Tuning a nanobody against a family I36 peptidase inhibitor

The target, a peptidase inhibitor family I36 protein from Actinomycetes, perhaps one domain of it: MWRRAATAAATLALLATGVTLSPVASAAEACPARQLCLYSSTGFRSMKFQTAKKNTCWSLARYGLVNKVYSYRNNLSVYARFYDKNGRNVWNIRNGGSSGDSSSFSGEAEVCTRHR

The starting binder, a nanobody: QVQLVESGGGSVQAGGSLRLSCAASGYTISTYDIAWFRQAPGKGDERVAVITASDGSTNYADSVKGRFTISQDNAKNTVYLQMNSLKPEDTALYYCASFRSSGYGWYEINWGQGTQVTVSS

Structure prediction before any mutation:
């Protein structure tokens, strides 16, 4: 049971970790201002990608996010546009857009941060 | 400073041909990868052709393979898209982009403004 375990104290942790009675679900992870954040779990959990860069494209395969962008926050001033493996735009996130559950969208293999 | 300008768009009957040009100014295009995109009204865009600077290799969307050819003229600092056997579904705004590639993505992207292609049935 922990929360950020900053309290740690007695550091007993390593001796008791063999039997966790509750698996720790990852907590929602904040997305910094002026960044795009992509998560592989719903509820803004399991962040696998973040960037402040605009006008740049990335392969999602290198981040384990092909067809697995299950939540997002776009705090950039530009769109995040998603393309499939054939280069077709399949869905987009407006600047300022967010979703705690984007698991129904599919096809994404690349993401570009761009205004047009 | 740096700029890409497309030209060669226009109207053509189905089955016809057009050649688009993407001319660079303010930098040398031959050291960059170049892509052509198209966007039909009310739709998302599509990357239709890419030429890679490092080895000259080309790649095409399935929708245009065998009909479109990307090529480069370094003396004119220009990349072309030869479009043959045009279909009404090829109607779109066509624009080019230059970029650098890494194993993680594309960067230093410069976008053109686009040239309209209209194919009548």
């Amino acid at each position: 049971m922990w929360r950020r375990a900053a309290t740690a104290a007695a550091t007993l942790a390593l001796l008791a970790t063999g039997v966790t009675l509750s698996p720790v679900a990852s907590a929602a992870e904040a997305c910094p201002a002026r960044q795009l954040c992509l998560y592989s779990s719903t509820g803004f959990r399991s962040m696998k990608f973040q960037t402040a860069k605009k006008n740049t494209c990335w392969s999602l395969a290198r981040y384990g996010l092909v067809n697995k962008v299950y939540s997002y926050r776009n705090n950039l001033s530009v769109y995040a546009r998603f393309y499939d493996k054939n280069g077709r735009n399949v869905w987009n996130i407006r600047n300022g857009g967010s979703s705690g559950d984007s698991s129904s969208f599919s096809g994404e293999a690349e993401v570009c941060t761009r205004h047009r | 400073q740096v700029q890409l300008v497309e030209s060669g768009g226009g109207s053509v009957q189905a089955g016809g041909s057009l050649r688009l040009s993407c001319a660079a100014s303010g930098y040398t295009i031959s050291t960059y990868d170049i892509a052509w995109f198209r966007q039909a009204p009310g739709k998302g865009d599509e990357r239709v052709a890419v030429i890679t600077a490092s080895d000259g290799s080309t790649n095409y969307a399935d929708s245009v393979k065998g009909r479109f050819t990307i090529s480069q003229d370094n003396a004119k600092n220009t990349v072309y898209l030869q479009m043959n056997s045009l279909k009404p579904e090829d109607t779109a705004l066509y624009y080019c982009a230059s970029f650098r590639s890494s194993g993680y993505g594309w960067y230093e992207i410069n976008w053109g403004q686009g040239t309209q292609v209209t194919v009548s049935s």

Residues are numbered sequentially along each chain, not by an antibody scheme. Every structure and binding effect here is computed, and none is measured.

The target site spans strand residues Asn55 to Ser59, Tyr83, Glu110, Cys112 and Arg114, helical Arg62, and loop residues Asn86 to Asn89 and Arg116. At the start, the binder's CDR3 loop meets Asn55, Thr56, Cys57 and Arg62. Its framework covers Tyr83, Gly87 and Asn89 and reaches Glu110, Arg114 and Arg116. All swaps are in the binder, each variant being made from the running best and compared with it.

1. What is the verdict on Y107E? Prediction: beneficial, and this variant becomes the running best. In CDR3, Tyr107 only grazes the target's Thr56, whereas Glu107 lies against the target's Lys53 and forms a salt bridge with it. The binder's Glu108 also gains a backbone hydrogen bond with the target's Asn55, while framework Tyr95 loses its bond to the target's Arg114. Charge pairing may help, but so may the loop's resettling.

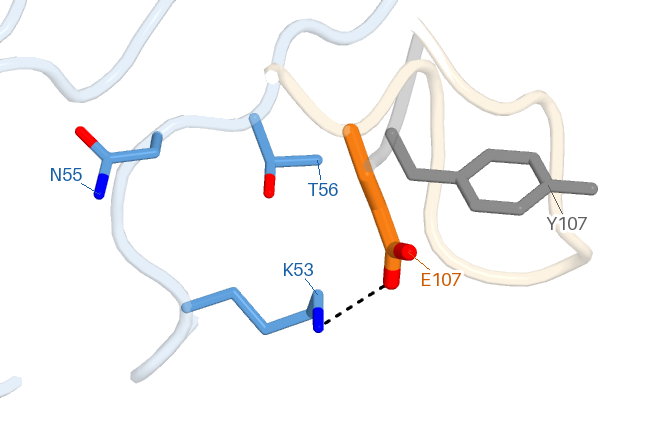
Y107E near the target's Lys53, Asn55 and Thr56, with the old side chain gray, the new one orange and target residues blue. Throughout, dashed lines are the polar contacts of just the one model drawn; the discussion ignores those that don't recur across predictions.

2. Does F99Y leave binding intact? Prediction: yes, essentially untouched, and the swap is not kept. Phe99, in CDR3, brushes the target's Cys57, and tyrosine adds only a faint touch on Arg114. The binder's Glu108 gains contact with that cysteine, while its Tyr104 loses a backbone hydrogen bond to the target's Trp58. The extra hydroxyl appears to be tolerated without adding much.

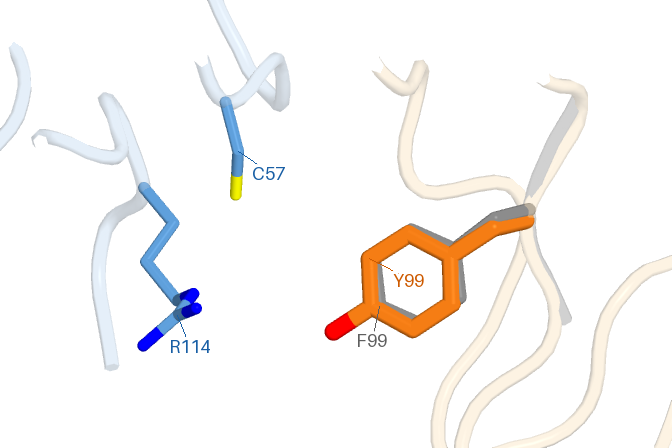
F99Y beside the target's Cys57 and Arg114.

3. Do N59S, F99Y and G105A together undermine what the running best does well? Prediction: no, they build on it, and all three carry forward. Binder position 59, in CDR2, has no lasting target contact either way, and Tyr99 remains at the fringe. Gly105 skims the target's Thr56, Cys57 and Trp58, while Ala105 settles against Trp58. A methyl group suits that aromatic surface, though this variant cannot assign credit. The gain comes even as the binder's Glu107 loses its salt bridge to the target's Lys53.

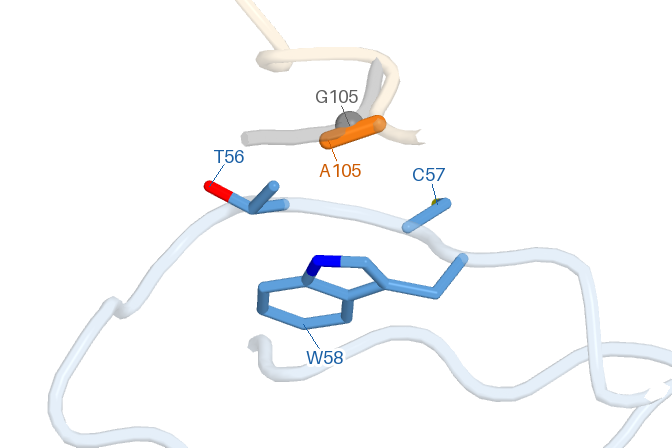
G105A beside the target's Thr56, Cys57 and Trp58.

4. How does E108I fare? Prediction: it is detrimental, and Glu108 stays. Both residues at this CDR3 position bond to the backbone of the target's Asn55 and rest against Asn55 and Cys57. Isoleucine also touches the target's Arg114, but cannot reproduce glutamate's salt bridge to it. Hydrophobic contact seems a poor substitute for the opposite charge.

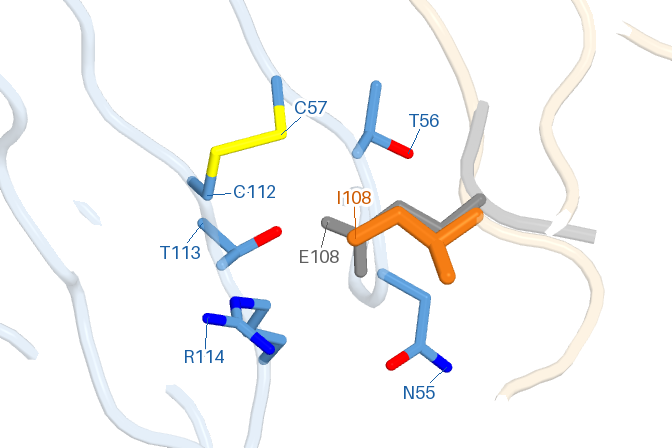
E108I among the target's Asn55, Cys57 and Arg114.

5. Does binding survive Y99D? Prediction: no, it is severely impaired, and the swap is dropped. Tyr99 only brushes the target's Cys57 and Arg114, yet with aspartate the binder cannot be placed reliably. Such light contacts do not explain the loss. The ring may instead support the shape of CDR3.

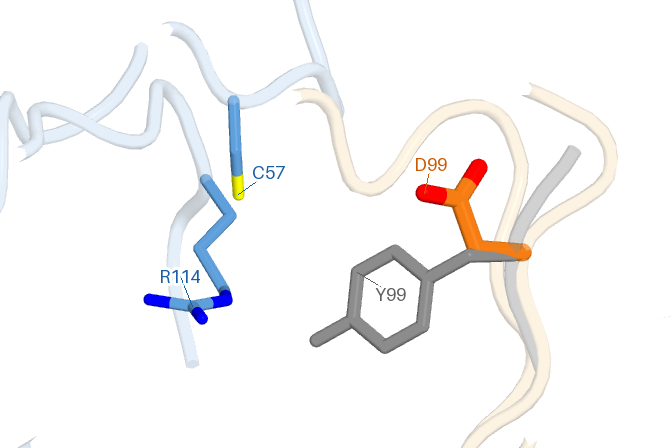
Y99D laid onto the earlier design's pose, near the target's Cys57 and Arg114.

6. Do T52S, S59N and R100Y undercut the running best? Prediction: no, the variant keeps pace, without replacing it. Binder positions 52 and 59 in CDR2 and 100 in CDR3 hold no steady contact with the target before or after. Since Asn59 returns here at no evident cost, N59S probably contributed little to variant 3.

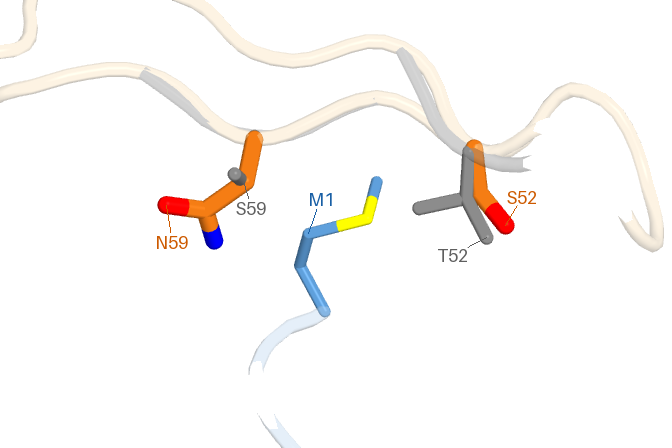
T52S and S59N, with the old binder laid onto the new pose and the target's Met1 drawn.

7. What is the verdict on Y99N, A105T and E107R? Prediction: strongly detrimental, with no trustworthy pose, so none is kept. The swaps remove the ring at 99, put a branched side chain where alanine meets the target's Trp58, and reverse the charge at 107, which grazes the target's Asn55 and Thr56. Any of these could contribute.

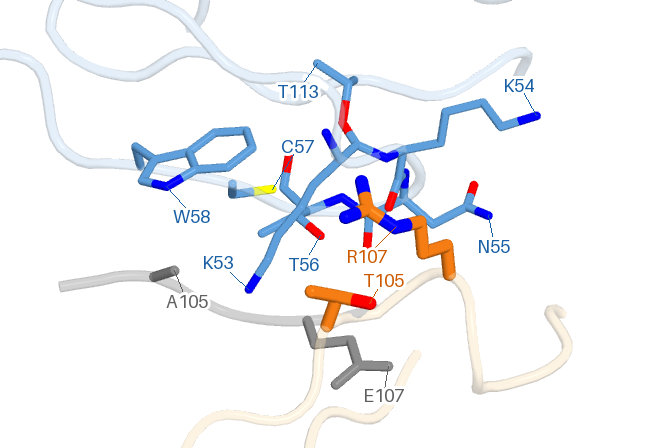
E107R and A105T laid onto the earlier design's pose, along the target's Lys53 to Trp58.

8. Does A105G leave binding intact? Prediction: no, it impairs binding, and alanine stays. Without the methyl group, firm contact with the target's Trp58 fades to a light touch on Cys57 and Trp58. This lone reversal supports a real role for Ala105 in variant 3. Alanine probably fills a small space and may also make the loop less floppy.

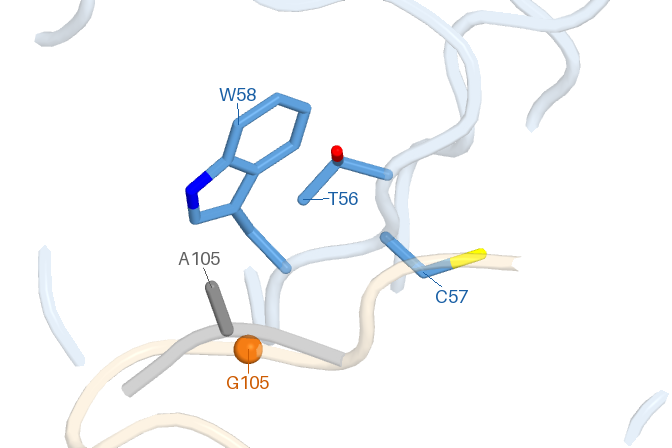
A105G beside the target's Thr56, Cys57 and Trp58.

9. Does Y104I erode what the running best achieves? Prediction: no, it keeps pace, and tyrosine remains. Either side chain at this CDR3 position leans against the target's Arg62. That contact apparently needs neither a ring nor a hydroxyl, perhaps because arginine's hydrocarbon stem can accommodate an aliphatic neighbor too.

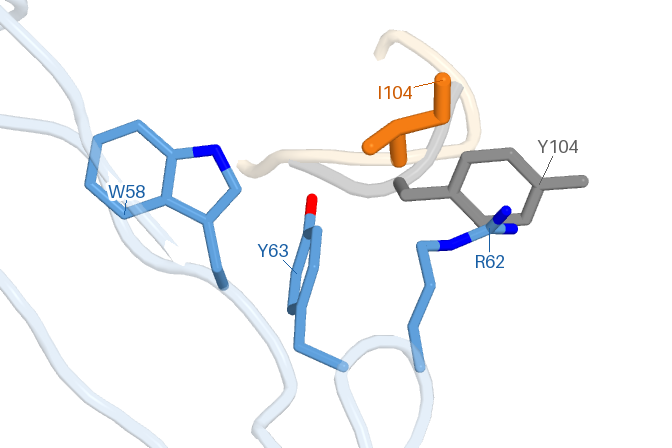
Y104I near the target's Trp58, Arg62 and Tyr63.

10. How do I29L, A105N and E107L fare? Prediction: they are strongly detrimental and are set aside. Ile29, in CDR1, has no regular target contact, Ala105 meets the target's Trp58, and Glu107 skims its Asn55 and Thr56. The variant has no dependable pose, although Tyr99 is still present. Asparagine may be too large or polar for alanine's spot, but the other swaps could also be responsible.

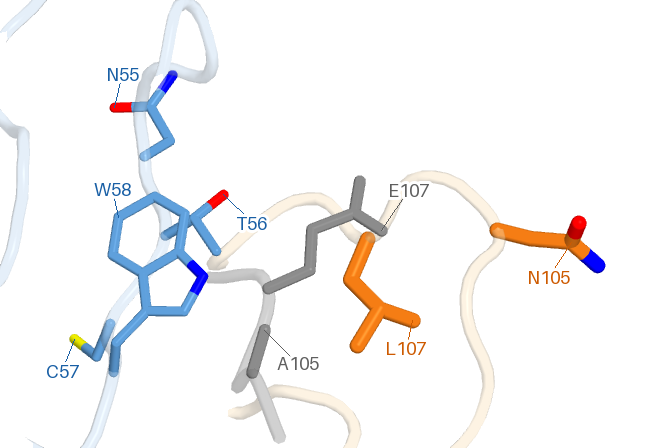
A105N and E107L laid onto the earlier design's pose, along the target's Asn55 to Trp58.

11. Is binding preserved with Y99N alone? Prediction: no, it is badly impaired, and Tyr99 stays. A ring that grazes the target's Cys57 and Arg114 gives way to a small amide, and no convincing complex emerges. This swap alone could account for variant 7. Asparagine is uncharged, so aspartate's charge is unlikely to be the whole story in variant 5.

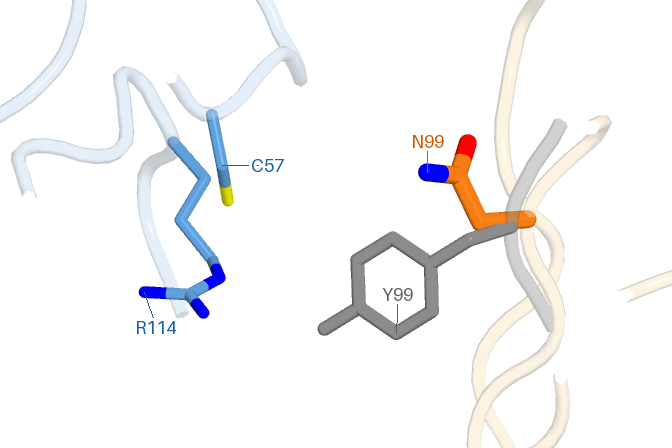
Y99N laid onto the earlier design's pose, near the target's Cys57 and Arg114.

12. Do Y99S, Y104K and E107Y undermine the running best? Prediction: yes, severely, and they are discarded. The pose is too uncertain for new contacts to be read. Serine removes the ring at 99, lysine brings positive charge to a position facing the target's Arg62, and tyrosine undoes the swap from variant 1. All are plausible liabilities, but their shares cannot be separated.

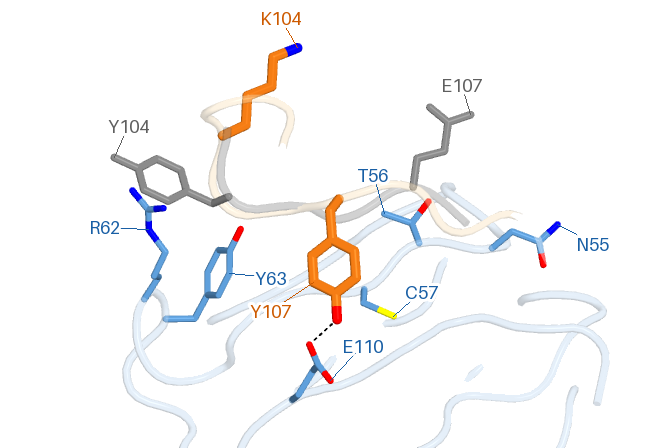
Y104K and E107Y, with the target's Asn55, Thr56, Cys57 and Arg62 among the residues drawn.

13. What is the verdict on Y99K? Prediction: strongly detrimental, so it is not kept. Lysine still brushes the target's Cys57 but no longer touches Arg114, and the binder's Glu108 loses its close fit against the target's Asn55. Repulsion from the arginine is possible. With acidic, neutral and basic replacements all faring badly, however, the missing ring is the simpler explanation.

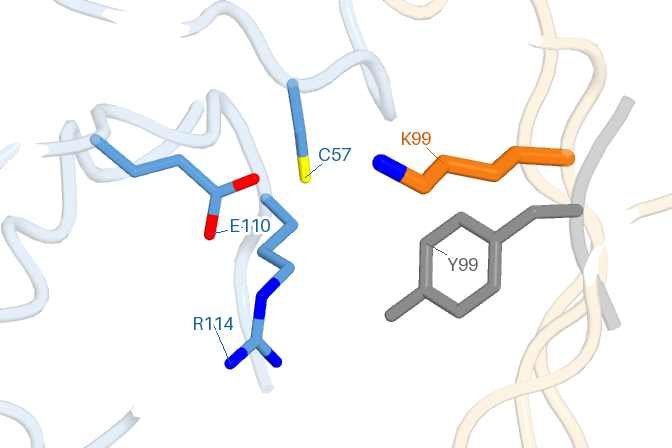
Y99K near the target's Cys57, Glu110 and Arg114.

14. Do Y99N, A105I and E107Y leave binding intact? Prediction: no, they impair it greatly, and none carries forward. Larger side chains replace Ala105, by the target's Trp58, and Glu107, by its Asn55 and Thr56, and the binder finds no reliable placement. Y99N does comparable damage alone, so this says little about the other two swaps.

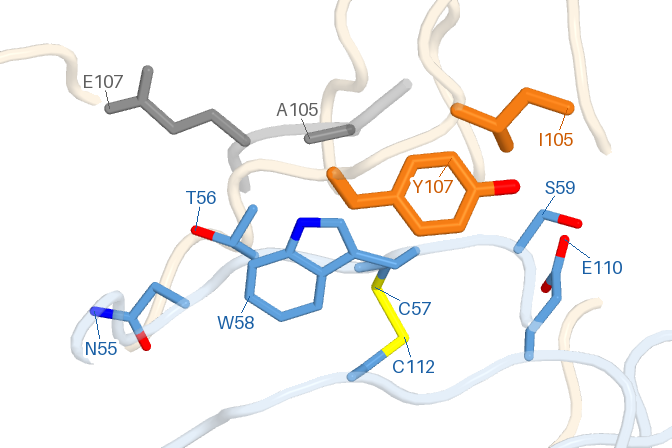
E107Y and A105I along the target's Asn55 to Ser59.

15. Do Y104F, W106T and E108L weaken what the running best does well? Prediction: yes, greatly, and they are dropped. Phe104 keeps tyrosine's contact with the target's Arg62. Thr106 retains the backbone hydrogen bond with the target's Cys57, but loses tryptophan's broad coverage of Cys57, Trp58 and Ser59. Leu108 touches the target's Arg114 without a salt bridge, as isoleucine does in variant 4. Both losses probably matter, though W106T is never tested alone.

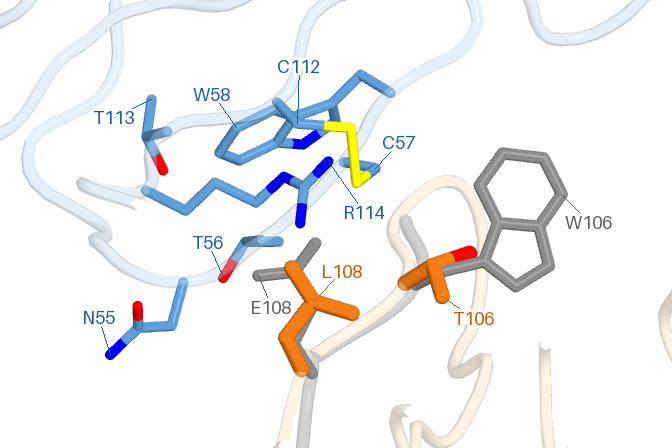
E108L and W106T near the target's Asn55 to Trp58 and Arg114.

16. How do Y99F, A105G and E107H fare? Prediction: they are strongly detrimental, and the running best stands. Phe99 has no steady target contact, Gly105 only skims the target's Cys57 and Trp58, and His107 rests against its Thr56. The binder's Trp106 also loses contact with Trp58, and its Glu108 loses the salt bridge to Arg114. New contacts from the binder's Gly103 and Ile109 apparently do not compensate. A105G is unfavorable alone, but may not explain the whole drop.

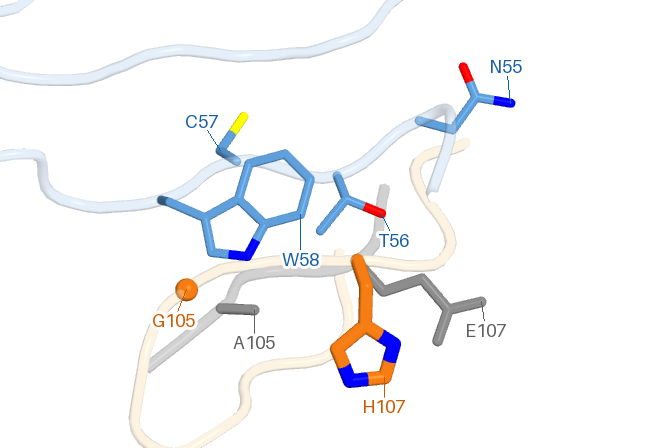
A105G and E107H along the target's Asn55 to Trp58.

The overall best is variant 3, which carries N59S, F99Y, G105A and Y107E. It has a confidently modelled interface and is predicted to bind far better than the start.

Its sequence: QVQLVESGGGSVQAGGSLRLSCAASGYTISTYDIAWFRQAPGKGDERVAVITASDGSTSYADSVKGRFTISQDNAKNTVYLQMNSLKPEDTALYYCASYRSSGYAWEEINWGQGTQVTVSS

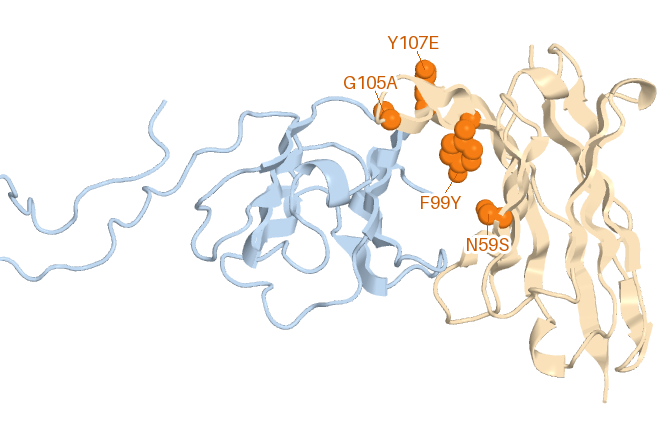
The final complex, with the target pale blue, the binder pale orange and the side chains that differ from the start as orange spheres.

So what does this target want? The predictions favor a CDR3 that runs along the target's Asn55 to Ser59, held by backbone hydrogen bonds from binder positions 106 and 108. They favor alanine at 105 against Trp58, glutamate at 108 opposite Arg114, and probably a broad tryptophan at 106. Position 99 does best with tyrosine or phenylalanine, despite its slight contact. At 104, tyrosine or isoleucine serves against Arg62. Glutamate is preferred to tyrosine at 107, although its bridge to Lys53 does not persist.

The framework supplies the rest of the modelled interface and is never varied. The binder's Phe37 and Asp45 meet the target's Tyr83, its Glu46 and Arg47 pair with the target's Arg88 and Glu110 respectively, and its Tyr95 and Trp111 lie against the target's Arg116.

The predictions argue against polar or charged replacements for the ring at 99, glycine at 105, and hydrophobic substitutes for the acid at 108. Larger residues at 105 and threonine at 106 also merit caution, though they appear only alongside other swaps.